Designing an antibody against a Collinsella plasmid stabilization protein

The target is a plasmid stabilization protein from Collinsella, or possibly one domain of it. The binder is an antibody Fv, with heavy chain (HC) and light chain (LC) each numbered sequentially.

Target sequence: MAYRVYFANSVLDFIDEHVTSERVFERIEAYRELLESYPYLGAAYDPEYAAAQPPIPCRRLPIPDTPFTMYYAVDDEAQAVNVFYLDFSAANPRYRFRYLD

Starting design: VH: QVQLQESGPGLVEPSGTLSLTCAVSGGKILLFYSWTWVRQTPGTGLEWIGEIAPDGNTNYNPSLKSRVTISVDKSKNQFSLKLSSVIAADTAAYYCARALSSYSAFRYWGQGTLVTVSS VL: DIQMTQSPSSLSASVGDRVSITCRASQNIGRDLNWYQQKPGKAPKLLINAASSLASGVPSRVSGSGSGTDFTLTISSLQSEDFATYYCQQSYSYPYTFGQGTKVEIK

The site on the target spans a strand (R4 to F7), a helical stretch carrying N9, L12, D13, I15 and D16, and another carrying E22, F25, E29 and R32. Neighbors include loop residues A8, T20, S21 and D101. All structures and binding changes here come from prediction, not from the lab. Each step edits the template, meaning the best design so far.

1. What do LC S53→R and LC L54→I do in CDR-L2? The variant ranks far lower, and the model cannot place it reliably. In the template, LC S53 hydrogen-bonds with target N9 and D101, while LC L54 only grazes them. Arginine might seem a natural partner for D101, but it may be too long for a spot where serine already reaches.

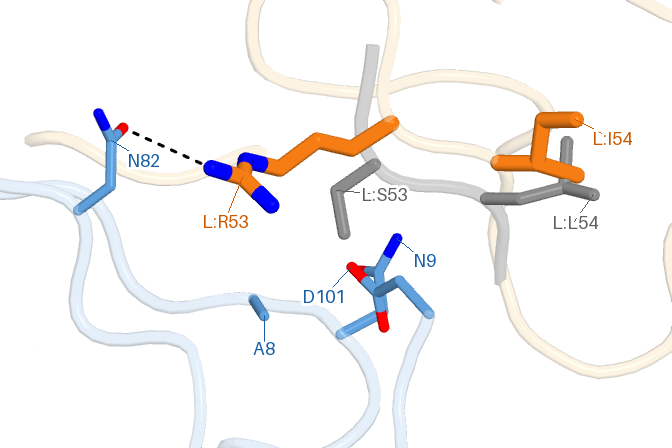
LC S53→R and LC L54→I near target A8, N9, N82 and D101, with old side chains gray, new ones orange and target residues blue. Here and below, any dashes link polar atoms that lie close in one sampled model; a bond that most other predictions lack is treated as absent in the text.

2. How does the design take HC R107→Q with LC R31→A? Predicted binding is sharply reduced, with no trustworthy pose. HC R107, in CDR-H3, lies against target L12 and forms salt bridges with D13 and D16, which neutral glutamine cannot do. LC R31, in CDR-L1, rests on target Y6 and hydrogen-bonds to N82, beyond an alanine's reach. Either loss could be responsible.

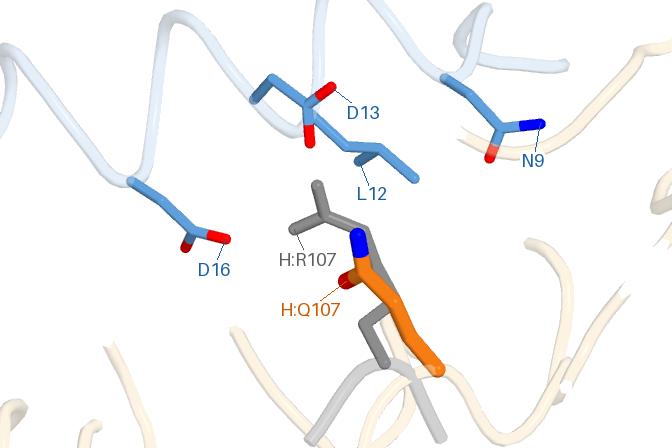
HC R107→Q with target N9, L12, D13 and D16.

3. What about HC R107→G alongside LC S53→R? This pair comes out far behind in the prediction, and its position on the target is uncertain. Glycine removes the side chain that spans target L12, D13 and D16, while arginine replaces the serine bonded to N9 and D101. Both polar patches are altered at once.

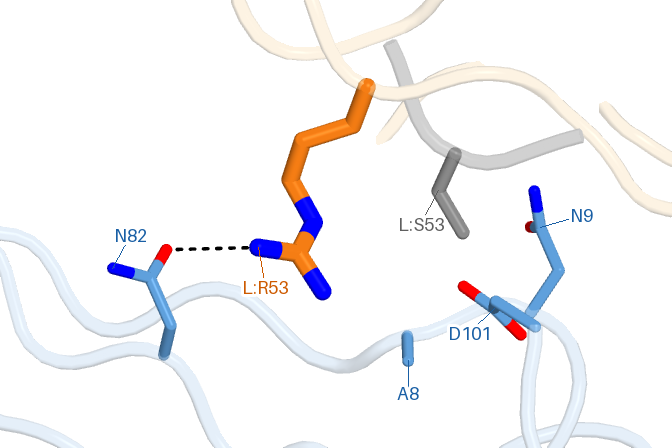
LC S53→R beside target A8, N9, N82 and D101.

4. Where do HC R107→E and HC Y108→G leave the design? It is a much poorer predicted binder, again without a dependable structure. Glutamate puts a negative charge where arginine paired with target D13 and D16, so repulsion is a likely cause. HC Y108 only brushes D16, though a glycine there could also loosen CDR-H3.

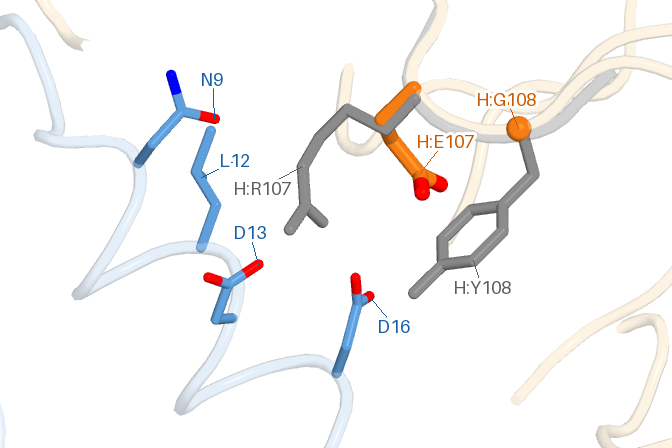
HC R107→E and HC Y108→G, laid onto the template's pose, with target N9, L12, D13 and D16.

5. How do two leucines fare, HC R107→L and LC A50→L? Together they are predicted to be very harmful, and no convincing complex emerges. Leucine could in principle keep HC R107's nonpolar contact with target L12, but it offers the aspartates nothing. LC A50, in CDR-L2, sits against target Y6, where a larger side chain may not fit.

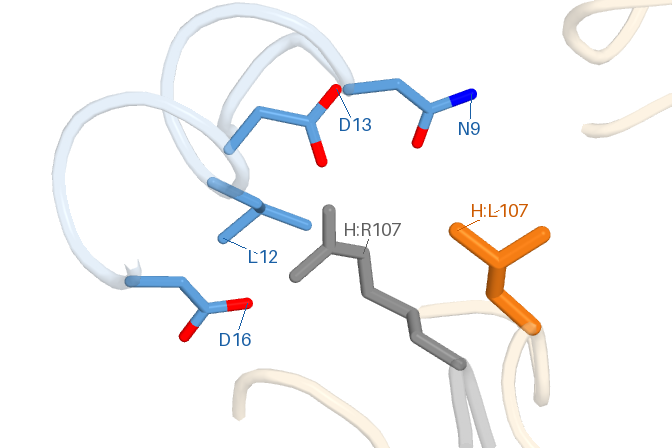
HC R107→L among target N9, L12, D13 and D16.

6. What comes of pairing LC S53→R with LC Y92→D? The design ranks far lower, with its pose unresolved. LC Y92, in CDR-L3, lies against target R4, and aspartate gives up that broad surface for a possible charge pair. Every variant carrying LC S53→R has fallen steeply, which makes that edit suspect, though it never appears alone.

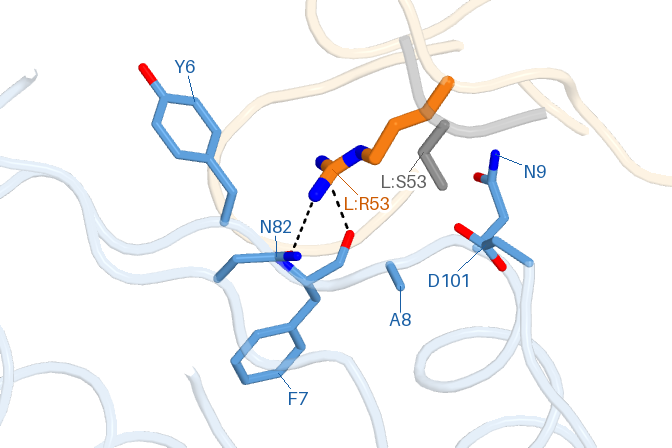
LC S53→R with target Y6, F7, A8, N9, N82 and D101.

7. Do HC R98→H and LC L54→T shift the balance? Predicted binding is essentially unchanged, so the template stays. Histidine gives up the CDR-H3 salt bridge from HC R98 to target D16, and some CDR-H1 contacts fade too. Meanwhile LC T54 forms a backbone hydrogen bond to target N9, HC R107 and LC S53 gain bonds to N9, and LC S56 gains one to D13. Gains and losses may cancel, or the HC R98 bridge may matter little.

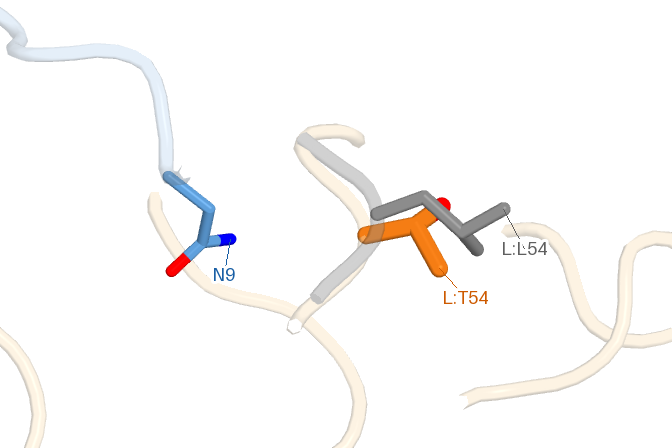
LC L54→T next to target N9.

8. What is the effect of HC F32→G with LC R31→M? The pair ranks higher and becomes the template. In CDR-H1, HC F32 covered target S21, E22 and F25, whereas glycine hardly reaches F25, and neighboring HC Y33 now lies against that ring. LC M31 drops arginine's bond to target N82 but keeps the backbone hydrogen bond and side-chain contact with Y6, which LC D32 now touches too. A long nonpolar chain seems sufficient beside Y6, though neither edit can be credited alone.

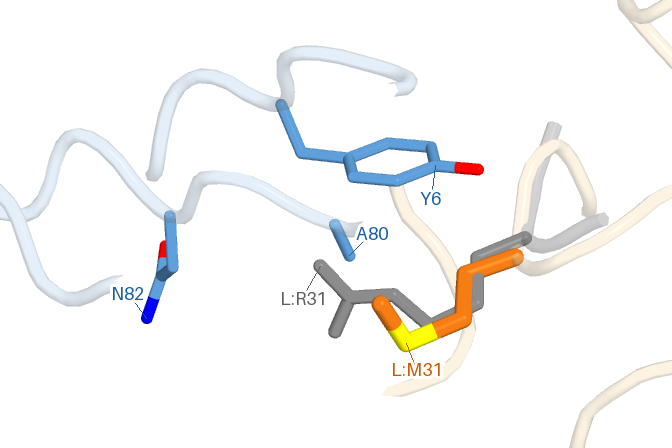
LC R31→M with target Y6, A80 and N82.

9. How do LC S53→Y and LC A55→D play out? Predicted binding is greatly reduced. Tyrosine leans on target A8, reaches N82 and keeps a backbone hydrogen bond to N9, but serine's other bonds, to the N9 backbone and D101, disappear. LC D55 stays at the fringe of N9, as alanine did. The new contacts apparently cannot replace the serine's, although the added negative charge near an acidic surface may also hurt.

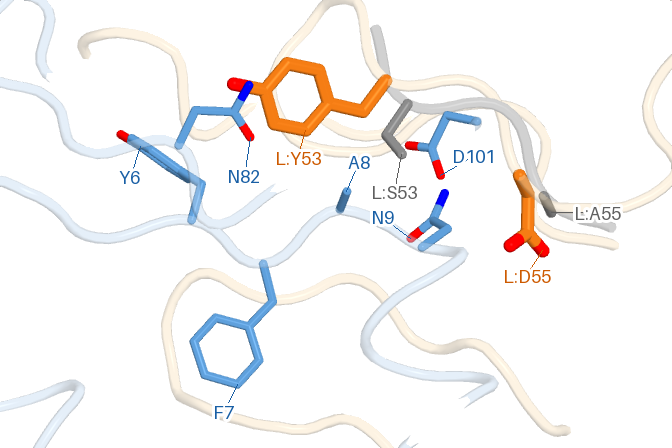
LC S53→Y and LC A55→D near target Y6, F7, A8, N9, N82 and D101.

10. What happens with two tyrosines, HC S104→Y and LC G30→Y? The result is a better predicted binder, and both edits are carried forward. LC G30, in CDR-L1, only skimmed target Y6, but the new ring lies against R4, whose flat charged group suits an aromatic partner. HC position 104 makes no lasting target contact either way. It may act through its CDR-H3 neighbor HC Y103, which gains contact with target Y6 and a hydrogen bond to the F7 backbone.

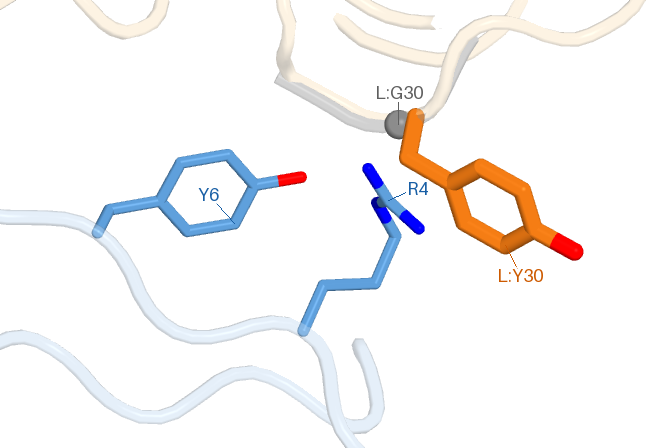
LC G30→Y with target R4 and Y6.

11. What follows from HC Y33→R and HC R107→N? The variant comes out far behind in the prediction. HC Y33 both hydrogen-bonded to target D16 and lay against F25, while arginine makes a salt bridge with D16 but lets go of F25. Asparagine at HC 107 loses target L12 and the salt bridges, remaining only faintly in touch with D16. A positive charge elsewhere beside D16 does not appear to compensate.

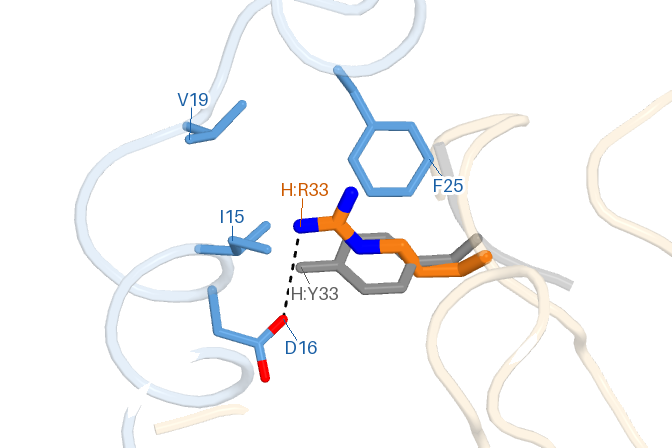
HC Y33→R with target I15, D16, V19 and F25.

12. And the conservative edits HC L31→I and LC L54→V? Predicted binding is improved, making this the new template. Isoleucine keeps leucine's contact with target E22 and F25 but leaves T20 and S21. Valine loses the backbone hydrogen bond to target N9 that LC L54 makes in the outgoing template, while LC S53 gains a bond to N9. These small shifts do not clearly explain the gain.

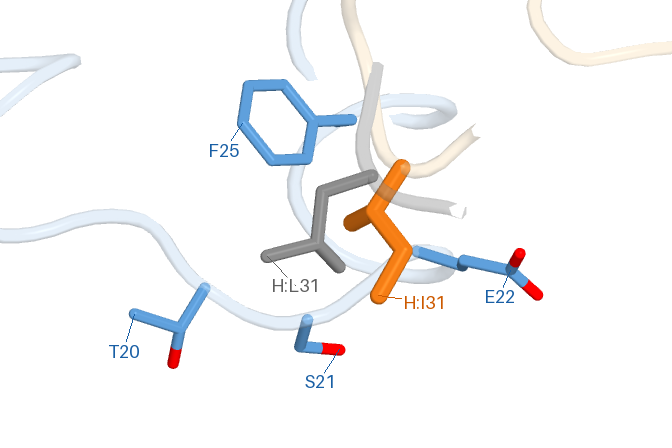
HC L31→I with target T20, S21, E22 and F25.

13. What does removing hydroxyls do, through HC Y33→F and HC S102→A? The combination is predicted to be very harmful. Phenylalanine cannot hydrogen-bond to target D16, and its contact with F25 becomes marginal too, suggesting that tyrosine's hydroxyl helps position the ring. HC S102 only grazed target E29 and R32, and alanine has no consistent contact. The tyrosine is therefore the likelier cause.

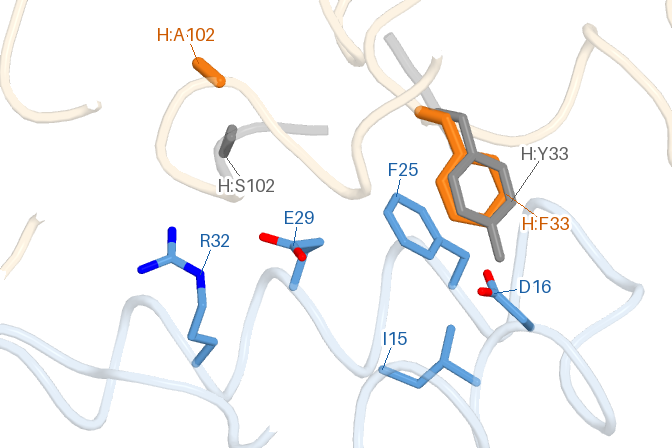
HC Y33→F and HC S102→A with target I15, D16, F25, E29 and R32.

14. How does CDR-H1 respond to HC I31→G and HC Y33→N? This design ranks much lower. Glycine gives up target F25 and scarcely meets E22, while asparagine loses the bond to D16 and only brushes F25. HC Y103 also loses its hold on target Y6 and F7, so stripping the cover from F25 may unsettle the wider interface.

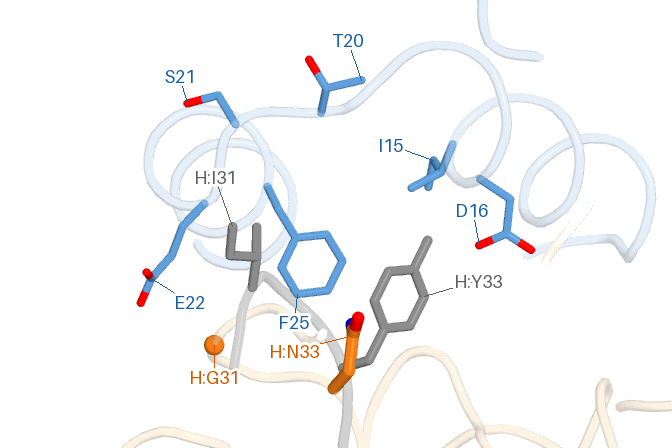
HC I31→G and HC Y33→N with target I15, D16, T20, S21, E22 and F25.

15. What do LC Y30→D and LC S53→I bring? They make a far poorer predicted binder that the model cannot dock with confidence. Aspartate removes the ring lying against target R4, and isoleucine has no hydroxyl for the hydrogen bonding around N9 and D101. The second loss fits the earlier results at LC 53, but either could contribute.

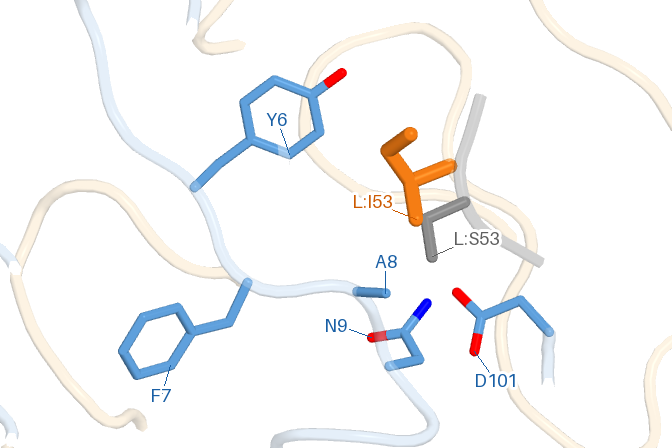
LC S53→I with target Y6, F7, A8, N9 and D101.

The best design is the template from step 12, which has a confidently modelled interface and ranks far above the start. It carries HC L31→I, F32→G and S104→Y, plus LC G30→Y, R31→M and L54→V.

Final design: VH: QVQLQESGPGLVEPSGTLSLTCAVSGGKILIGYSWTWVRQTPGTGLEWIGEIAPDGNTNYNPSLKSRVTISVDKSKNQFSLKLSSVIAADTAAYYCARALSSYYAFRYWGQGTLVTVSS VL: DIQMTQSPSSLSASVGDRVSITCRASQNIYMDLNWYQQKPGKAPKLLINAASSVASGVPSRVSGSGSGTDFTLTISSLQSEDFATYYCQQSYSYPYTFGQGTKVEIK

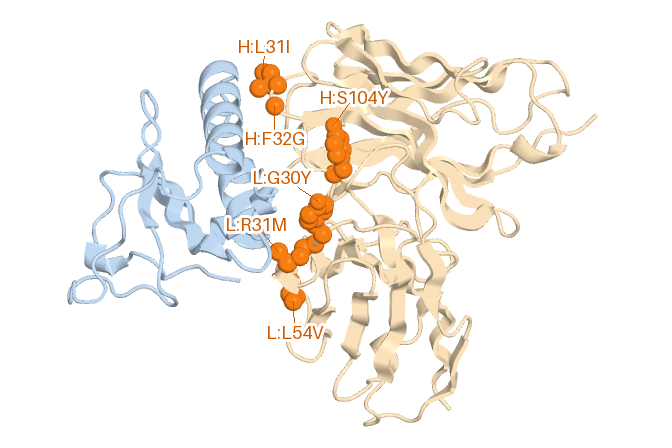
The final complex, with the target pale blue, the binder pale orange and side chains that differ from the start as orange spheres.

What does this target want? Edits always came in pairs, so preferences at single positions are inferences. The predictions favor arginine at HC 107, reaching across target L12 to D13 and D16, and a small hydroxyl-bearing serine at LC 53, beside N9 and D101. They also favor tyrosine at HC 33, joining target D16 to F25. Every variant replacing one of these residues ranks far lower.

Around them, the favored design covers target F25 with nonpolar HC I31 and L100, and sets HC Y103 against Y6, F7 and L12. LC M31 and A50 meet target Y6, LC N49 hydrogen-bonds to F7 and N9, and R4 gets the rings of LC Y30 and Y92 plus a salt bridge from LC D32. HC 32 needs no ring, LC 31 needs no charge, and HC 98 and LC 54 appear to have some latitude.

The predictions argue against losing or reversing the charge at HC 107, putting bulk at LC 53, giving up either role of HC Y33, or uncovering target F25.